# Mutations in a minibinder modelled against oak BIR2

Target, the inactive LRR receptor-like serine/threonine-protein kinase BIR2 from Quercus: MAHGTRLAIALVHIFTWSFLYILEMSNGHESDMYCLRSIKESIQDPHNHFKHSWDFSNREEGFFCNFVGVHCEMPDSAVERRISNIDLRSKELKGNFPREIKNCSFLTHLDLSGNELSGTIPSDIFDFLPSLKFLDLSSNNFTGEIPKSVVNCHSLNNLPKAATLGRSQSHSAFYHYRQPKPNDPNL

Starting binder, 65 residues: SLLYIRIRTGKNVVVIFARDNGKGKKIKFYEIDDDDDDDEYVFEDLDDDELKEVLEKFLDKVNKK

This is the structural model for those sequences.
């Protein structure tokens, strides 16, 4: 009798956790929607370059994929389209870095360059945007340190062996070149 | 796998380009200085621990400026 009761409780817990896990996977739409809504509420767009497009009255799944500056893709590990790109460059935007962007957890490209954003950049930005491959925050009014979390970036996979060779990994290699920086996005 | 990061805070401009081509990780750093000197740093065939160490040392340098 006591053993049957413990088994029933355990099965309920297993089913409950499985159901919550499935719900969380199918709630990517709500997470991405909250991400975008929070950005719209926190960033100032005085010339209305993007906010007119970001209308949340439509609640169909993926409705925001057609917003100005927003692109969606189907990641290999997702069951629905998720936001992959946010491009709001050169829109005269003001305010601080939108920290709620962490809810766009499948984001791979973020371009906020050429605006008037200010304050500091979150030191943990790469911890909450694990899929990020492209980040451009240049030509703004940000201050403070360059985020140290870049060392934890997941964009590069595990890896290859160290070369047996041909390359020194010493501190002297740290000053290998001195050249003007090209403005090439493929750099 | 390709990583591109471009950040400006105050006078510091940092561009980081990294890729993994199956042989190892290659990373380039650019640091733009007020004195018109630009520094480019290139490291090749890094494993993950080496990449992290190189990035940490570079960021410590830039952030202490």
């Amino acid at each position: 009798m006591a053993h049957g009761t413990r088994l029933a409780i355990a099965l309920v817990h297993i089913f409950t956790w499985s159901f919550l896990y499935i719900l969380e996977m199918s709630n990517g739409h709500e997470s991405d929607m909250y991400c975008l809504r929070s950005i719209k509420e926190s960033i100032q767009d005085p010339h209305n370059h993007f906010k007119h497009s970001w209308d949340f009255s439509n609640r169909e799944e993926g409705f925001f994929c057609n917003f100005v500056g927003v692109h969606c893709e189907m990641p290999d590990s997702a069951v629905e389209r998720r936001i992959s790109n946010i491009d709001l460059r050169s829109k005269e935007l003001k305010g601080n870095f939108p920290r709620e962007i962490k809810n766009c957890s499948f984001l791979t490209h973020l371009d906020l360059s050429g605006n008037e954003l200010s304050g500091t950049i979150p030191s943990d930005i790469f911890d909450f945007l694990p899929s990020l491959k492209f980040l451009d925050l240049s030509s703004n009014n940000f201050t403070g340190e360059i985020p140290k979390s870049v060392v934890n970036c997941h964009s590069l996979n595990n890896l290859p062996k160290a070369a047996t060779l041909g390359r020194s990994q010493s501190h002297s290699a740290f000053y290998h070149y001195r050249q003007p920086k090209p403005n090439d996005p493929n750099l | 796998s390709l990583l591109y990061i471009r950040i400006r805070t105050g006078k510091n401009v940092v561009v980081i380009f990294a890729r993994d081509n199956g042989k190892g990780k290659k990373i380039k750093f650019y640091e733009i200085d007020d004195d018109d000197d630009d520094d480019e740093y290139v490291f090749e065939d890094l494993d993950d621990d080496e990449l992290k160490e190189v990035l940490e040392k570079f960021l410590d340098k830039v952030n202490k400026k």

In the starting model, the binder's first strand paired with the target backbone along K133–L137, and the following loop met target F142–G144. The binder's helix lay against target E145–V151, while other strands reached the target's C-terminal stretch. Below, residues numbered up to 65 belong to the binder and higher numbers to the target. All structures were computed, and every outcome is a prediction from a modelled interface rather than a measurement.

## Step 1. V15I

V15I was predicted to be tolerated. This second-strand valine had no stable contact with the target, and the slightly longer isoleucine only grazed target P182. Binder E50 gained a hydrogen bond to target S172 without clear benefit, and the starting design was kept.

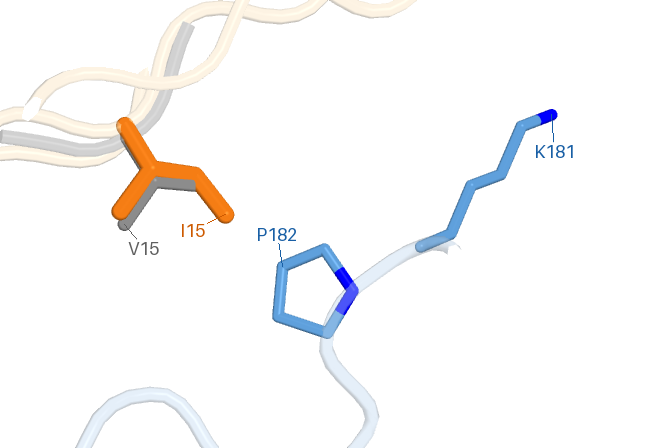
V15I near target K181 and P182, with the old side chain gray, the new one orange and target residues blue. Each close-up shows one of several predicted models, with close polar atoms joined by dashes; a bond that most other predictions lack is treated as absent in the text.

## Step 2. I7V and V15I

Together, I7V and V15I were predicted to be damaging. In the first strand, I7 had rested against target I146, whereas valine only brushed I121, S138 and I146. I15 made no lasting contact, the binder shifted, and its T9 left target F142. Since V15I alone was tolerated, the likelier cause was looser hydrophobic packing at position 7.

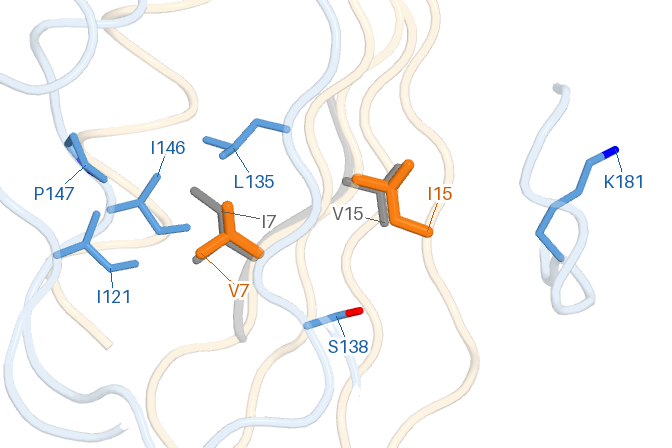
I7V and V15I with target I121, L135, S138, I146, P147 and K181.

## Step 3. N63L

N63L was predicted to destabilize the complex severely. Near the end of the helix, N63 had sat against target E145 and I146 and hydrogen-bonded to the I146 backbone. The variant could not be placed reliably on the target. Leucine is similar in size but lacks the amide, which suggests that the hydrogen bond mattered.

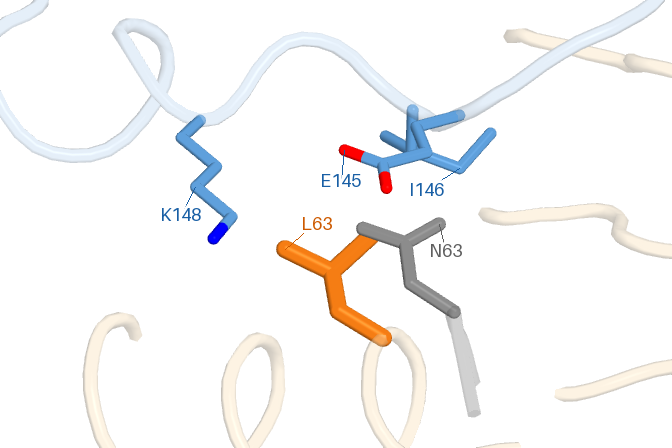
N63L laid onto the earlier design's pose, beside target E145, I146 and K148.

## Step 4. E50G and K57E

The helix mutations E50G and K57E were predicted to be harmful. E50 had no persistent partner, and glycine scarcely reached target L165. K57 had leaned on target H171, which glutamate only skimmed, and binder L3 lost target C153. Glycine tends to weaken helices, but this pair could not separate that effect from the charge reversal.

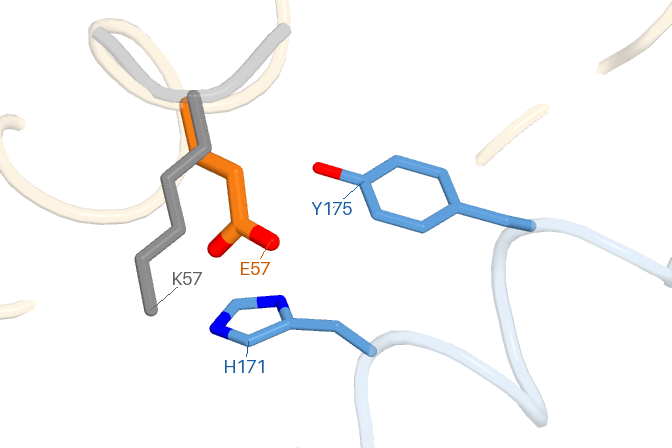
K57E with target H171 and Y175.

## Step 5. Y4K and F43M

A damaging effect was predicted for Y4K with F43M. K4 kept the first strand's backbone hydrogen bonds to target K133 and L135 and still lay against F134. In the fourth strand, M43 likewise kept target F174. The binder moved and added contacts elsewhere, so the contacts did not explain the loss, although an aromatic ring may suit F134 better than lysine does.

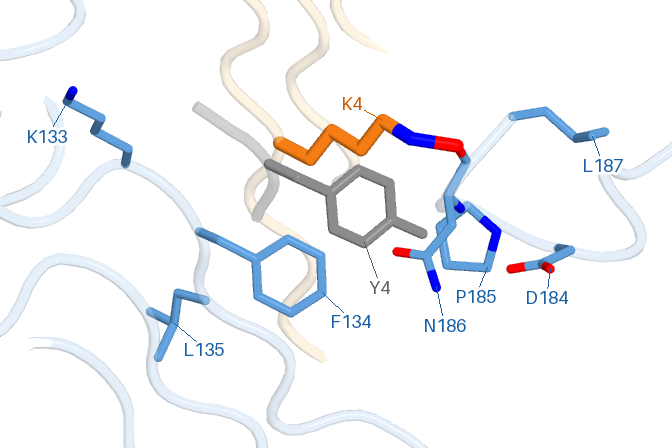
Y4K with target K133–L135 and D184–L187.

## Step 6. R8K and I32E

R8K with I32E was predicted to be harmless. Loop residue R8 had loosely bordered target L137–S139 and F142, while lysine kept the charge and settled against S138. In the third strand, glutamate gave up the faint contact of I32 with target K181. The pose changed and binder R6 lost its hydrogen bond to S138. With no net gain, neither mutation was kept.

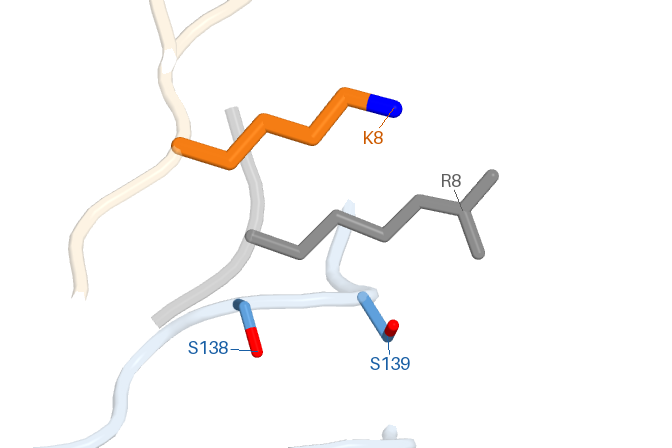
R8K beside target S138 and S139.

## Step 7. K57E

On its own, K57E was predicted to be tolerated. The helix lost its contact with target H171, binder L3 left C153, and R6 lost its hydrogen bond to S138, all at little apparent cost. This pointed to E50G, alone or in combination, as the source of the harm in step 4. The starting design remained the best design so far.

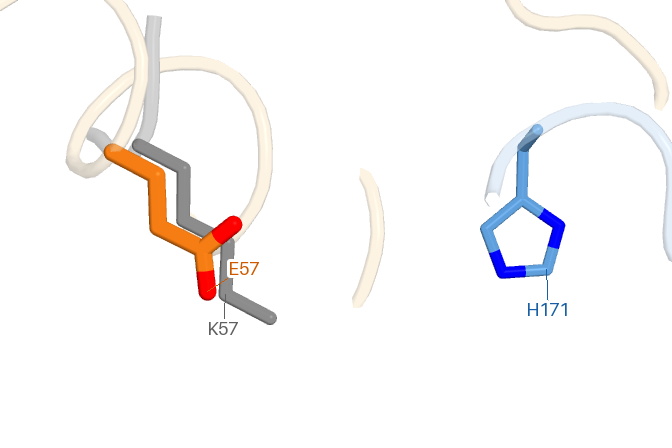
K57E near target H171.

## Step 8. D48T

D48T was predicted to leave the stability of the complex about unchanged. This helix aspartate had been at the fringe of target N157 and L159, and the uncharged threonine fitted more closely against N157. As the binder shifted, L2 gained a backbone hydrogen bond to target S155 and L3 lost C153. These changes may have cancelled, and the mutation was not retained.

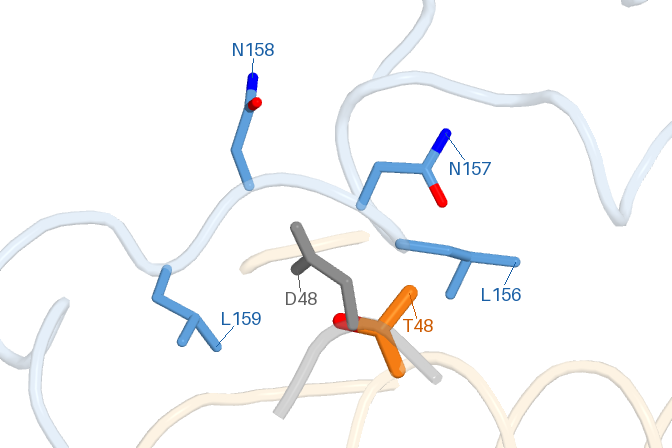
D48T with target L156–L159.

## Step 9. Y4L and E50A

Y4L combined with E50A was predicted to destabilize the complex. L4 preserved the strand pairing and the contact with target F134, and position 50 had no regular partner before or after. The binder shifted, however, taking R6 off target S138 and L3 off C153. Both replacements of Y4 had now accompanied a loss, as had both replacements of E50, but neither position was tested alone.

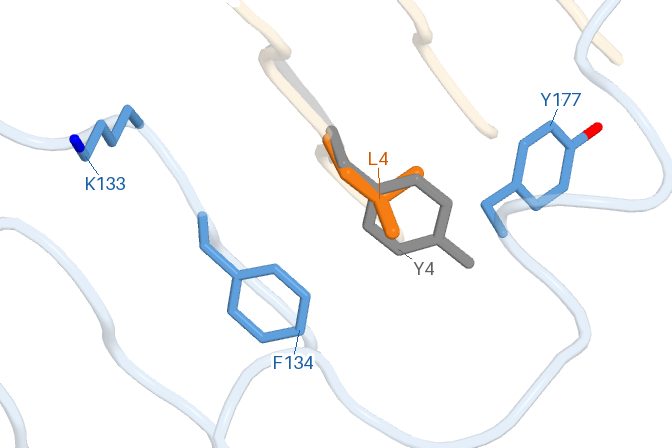
Y4L with target K133, F134 and Y177, the old binder laid onto the new pose.

## Step 10. Y41Q and L59E

The prediction for Y41Q with L59E was strongly damaging. Y41, in the fourth strand, had only a marginal contact with target H176, whereas L59 in the helix had nestled against I146, K148 and V150. No dependable complex emerged. Placing a carboxylate against this largely nonpolar surface was the more plausible cause, though Y41Q could have contributed.

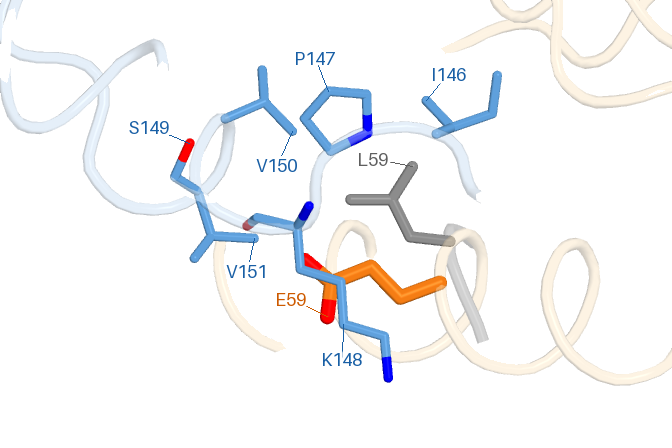
L59E laid onto the earlier design's pose, with target I146–V151.

## Step 11. F17K and F43D

F17K and F43D were jointly predicted to be harmless. Position 17, in the second strand, had no sustained target contact with either side chain. D43 gave up the contact with target F174, while a shift brought binder I16 against V150 and R8 against S138. The aromatic contact at position 43 thus seemed dispensable in this setting. Neither mutation was carried forward.

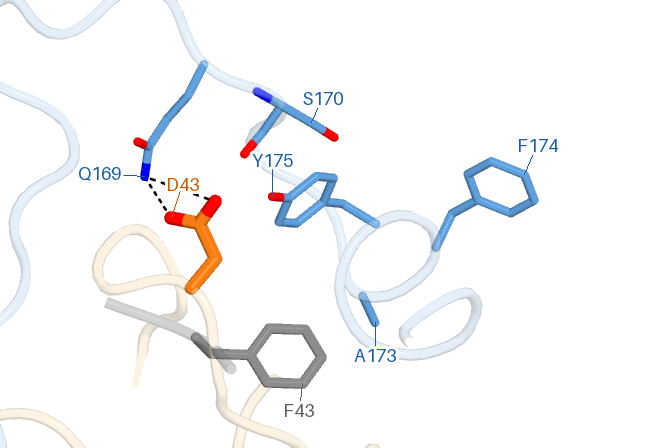
F43D with target Q169, S170 and A173–Y175.

## Step 12. L3W and D48S

L3W with D48S was predicted to be advantageous. In the first strand, L3 had contacted target K133, C153 and S155. Tryptophan kept these, extended to F126, V150, L156 and L159, and hydrogen-bonded to S155 and the L132 backbone. In the helix, S48 only grazed target N157.

The binder repositioned, bringing D20 against target K161 and K25 against N157, while T9 left I146 and the salt bridge from D60 to K148 broke. A large ring filling a hydrophobic recess with polar partners at its rim offered the likeliest explanation, though L3W was not isolated. This variant became the best design so far.

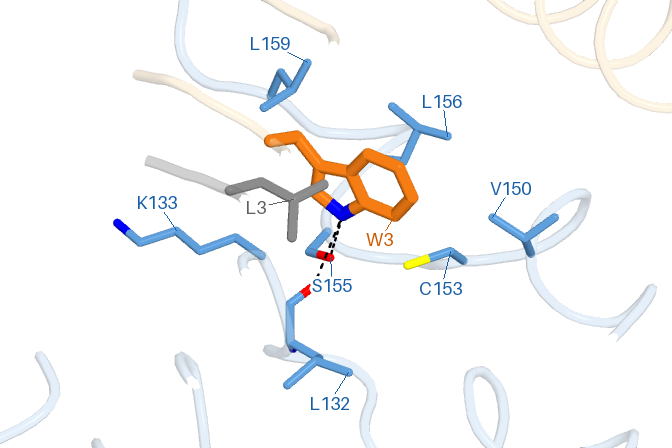
L3W among target L132, K133, V150, C153, S155, L156 and L159.

## Step 13. Y30R

Y30R was predicted to stabilize the complex. In these models, neither tyrosine nor arginine at this third-strand position held a consistent target contact. The pose shifted, with binder L55 gaining target V150, W3 losing L159 and N63 no longer resting against I146. The contacts gave no clear reason for the gain. Y30R was carried forward with L3W and D48S.

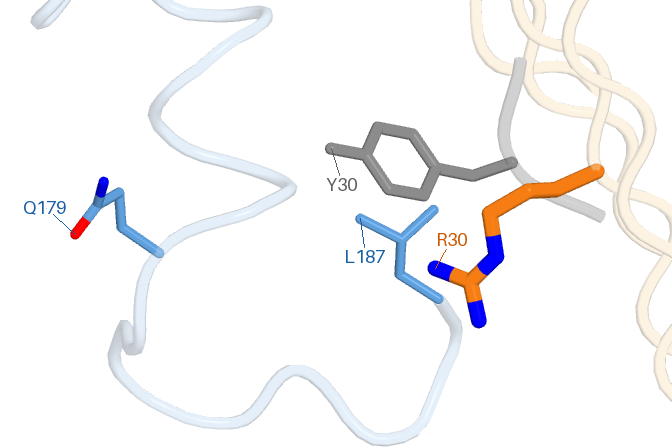
Y30R near target Q179 and L187.

## Step 14. D20N and D38E

D20N together with D38E was predicted to be helpful. In the second strand, D20 had lain against target K161 and shared a backbone hydrogen bond with A162. Asparagine kept both, added contact with L159 and P160, and hydrogen-bonded to the L159 backbone. Its amide can donate to a carbonyl, which a carboxylate cannot.

Position 38, in the fourth strand, had no stable partner either way. A shift also returned binder W3 to L159 and N63 to I146. D20N was the more probable contributor, but it was not tested separately, and both mutations joined the best design so far.

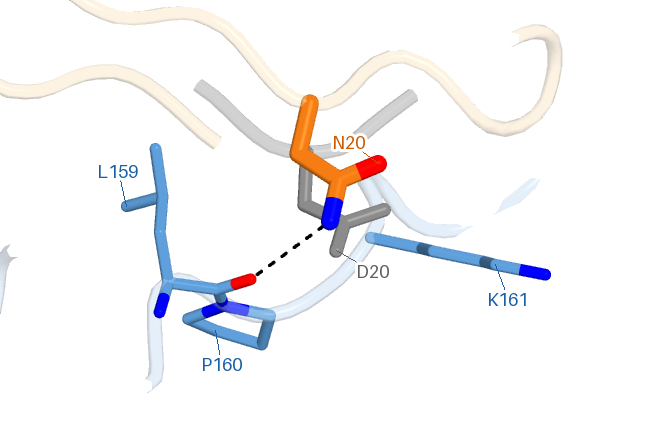
D20N with target L159, P160 and K161.

## Step 15. N21L

N21L was predicted to be very harmful. This loop asparagine had no lasting contact with the target, yet the variant gave no trustworthy bound arrangement, so lost contacts could not explain the result. Asparagine accommodates turn geometries that leucine disfavors, and it may have shaped the loop beside N20.

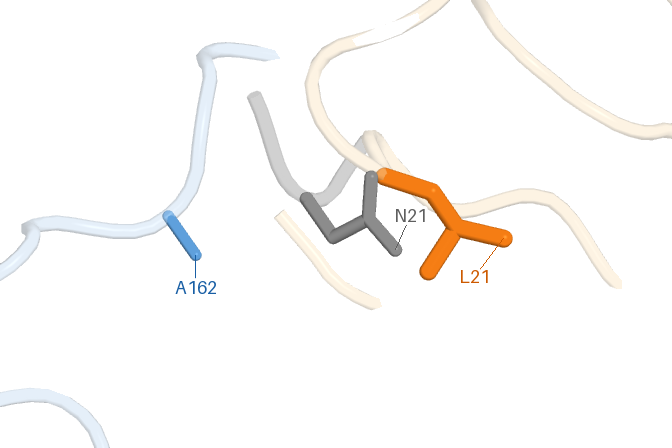
N21L laid onto the earlier design's pose, near target A162.

## Step 16. R30N and N63Y

Severe destabilization was predicted for R30N with N63Y. In the best design so far, R30 now formed a salt bridge with target D184, and N63 held its hydrogen bond to the I146 backbone. The variant's position on the target was unresolved. The mutations removed the charge and the amide behind those interactions. The result agreed with step 3 on the value of N63, but the two effects could not be separated.

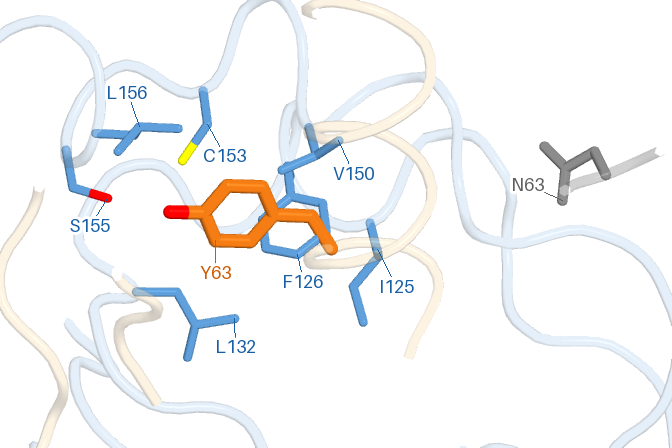
N63Y laid onto the earlier design's pose, with target F126, L132, V150, C153 and L156 among the residues drawn.

## Step 17. I5Y and N20Y

I5Y and N20Y were predicted to be highly damaging as a pair. In the first strand, I5 had fitted against target F126 and L135. Tyrosine also reached L132, K133, V150 and C153 and hydrogen-bonded to the L132 backbone, but the binder shifted and W3 lost F126 and V150. The two rings appeared to compete for one recess. Y20, meanwhile, retained only P160 and lost the hydrogen bonds to L159 and A162. Either mutation could have caused the decline.

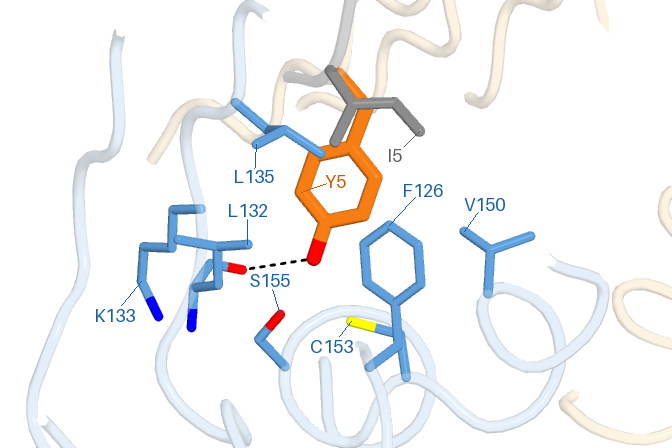
I5Y with target F126, L132, K133, L135, V150, C153 and S155, the old binder laid onto the new pose.

## Step 18. G10D

G10D was predicted to be harmful. Aspartate kept this loop position's backbone hydrogen bond with target F142, and added contact with T143 and a hydrogen bond to the G144 backbone. Binder L59 gained target K148, but T9 lost F142. The added contacts evidently did not compensate, perhaps because the loop relied on the backbone freedom of glycine. The mutation was dropped.

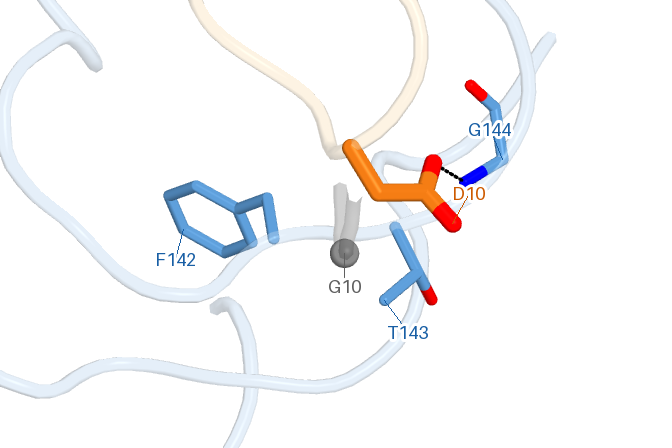
G10D with target F142, T143 and G144.

## The resulting design and what the target favors

The best design overall came from step 14 and carried L3W, D20N, Y30R, D38E and D48S. Its interface was modelled with confidence, and it was predicted to be far more favorable than the start.

Final binder: SLWYIRIRTGKNVVVIFARNNGKGKKIKFREIDDDDDEDEYVFEDLDSDELKEVLEKFLDKVNKK

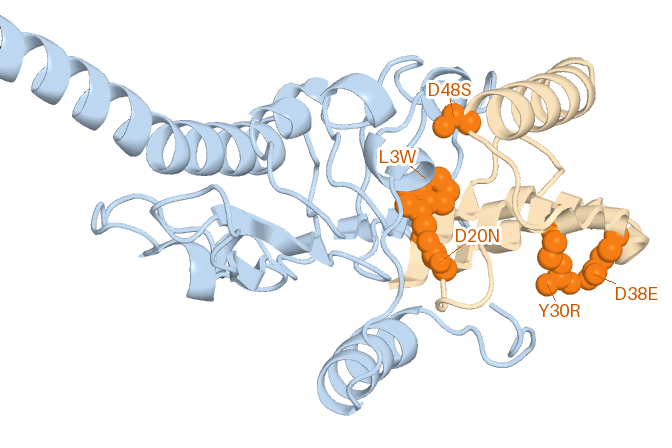
The final complex, with the target pale blue, the binder pale orange and the side chains that differ from the start as orange spheres.

The predictions favored a first strand paired with target K133–L137. Along it, they favored tryptophan at binder position 3 for the recess lined by F126, V150 and L156, isoleucine at 5 and 7 against L135 and its neighbors, and probably tyrosine at 4 against F134. Glycine was preferred to aspartate at 10, beside target F142.

On the helix, the favored design presented nonpolar L51, L55 and L59 to target L156, V151, V150 and I146. Asparagines at 63 and 20 suited the exposed backbone of target I146 and L159. Arginine was favored at 30, where it eventually paired with target D184, and asparagine at 21 despite having no stable contact.

The predictions argued against leucine at 21 or 63. From paired mutations, they also cautioned against shortening I7, charging L59, placing a second large ring at 5, enlarging N20, and replacing Y4 or E50. The changes tolerated at 15, 17, 32, 43 and 57 suggested that these peripheral positions carried little of the interface.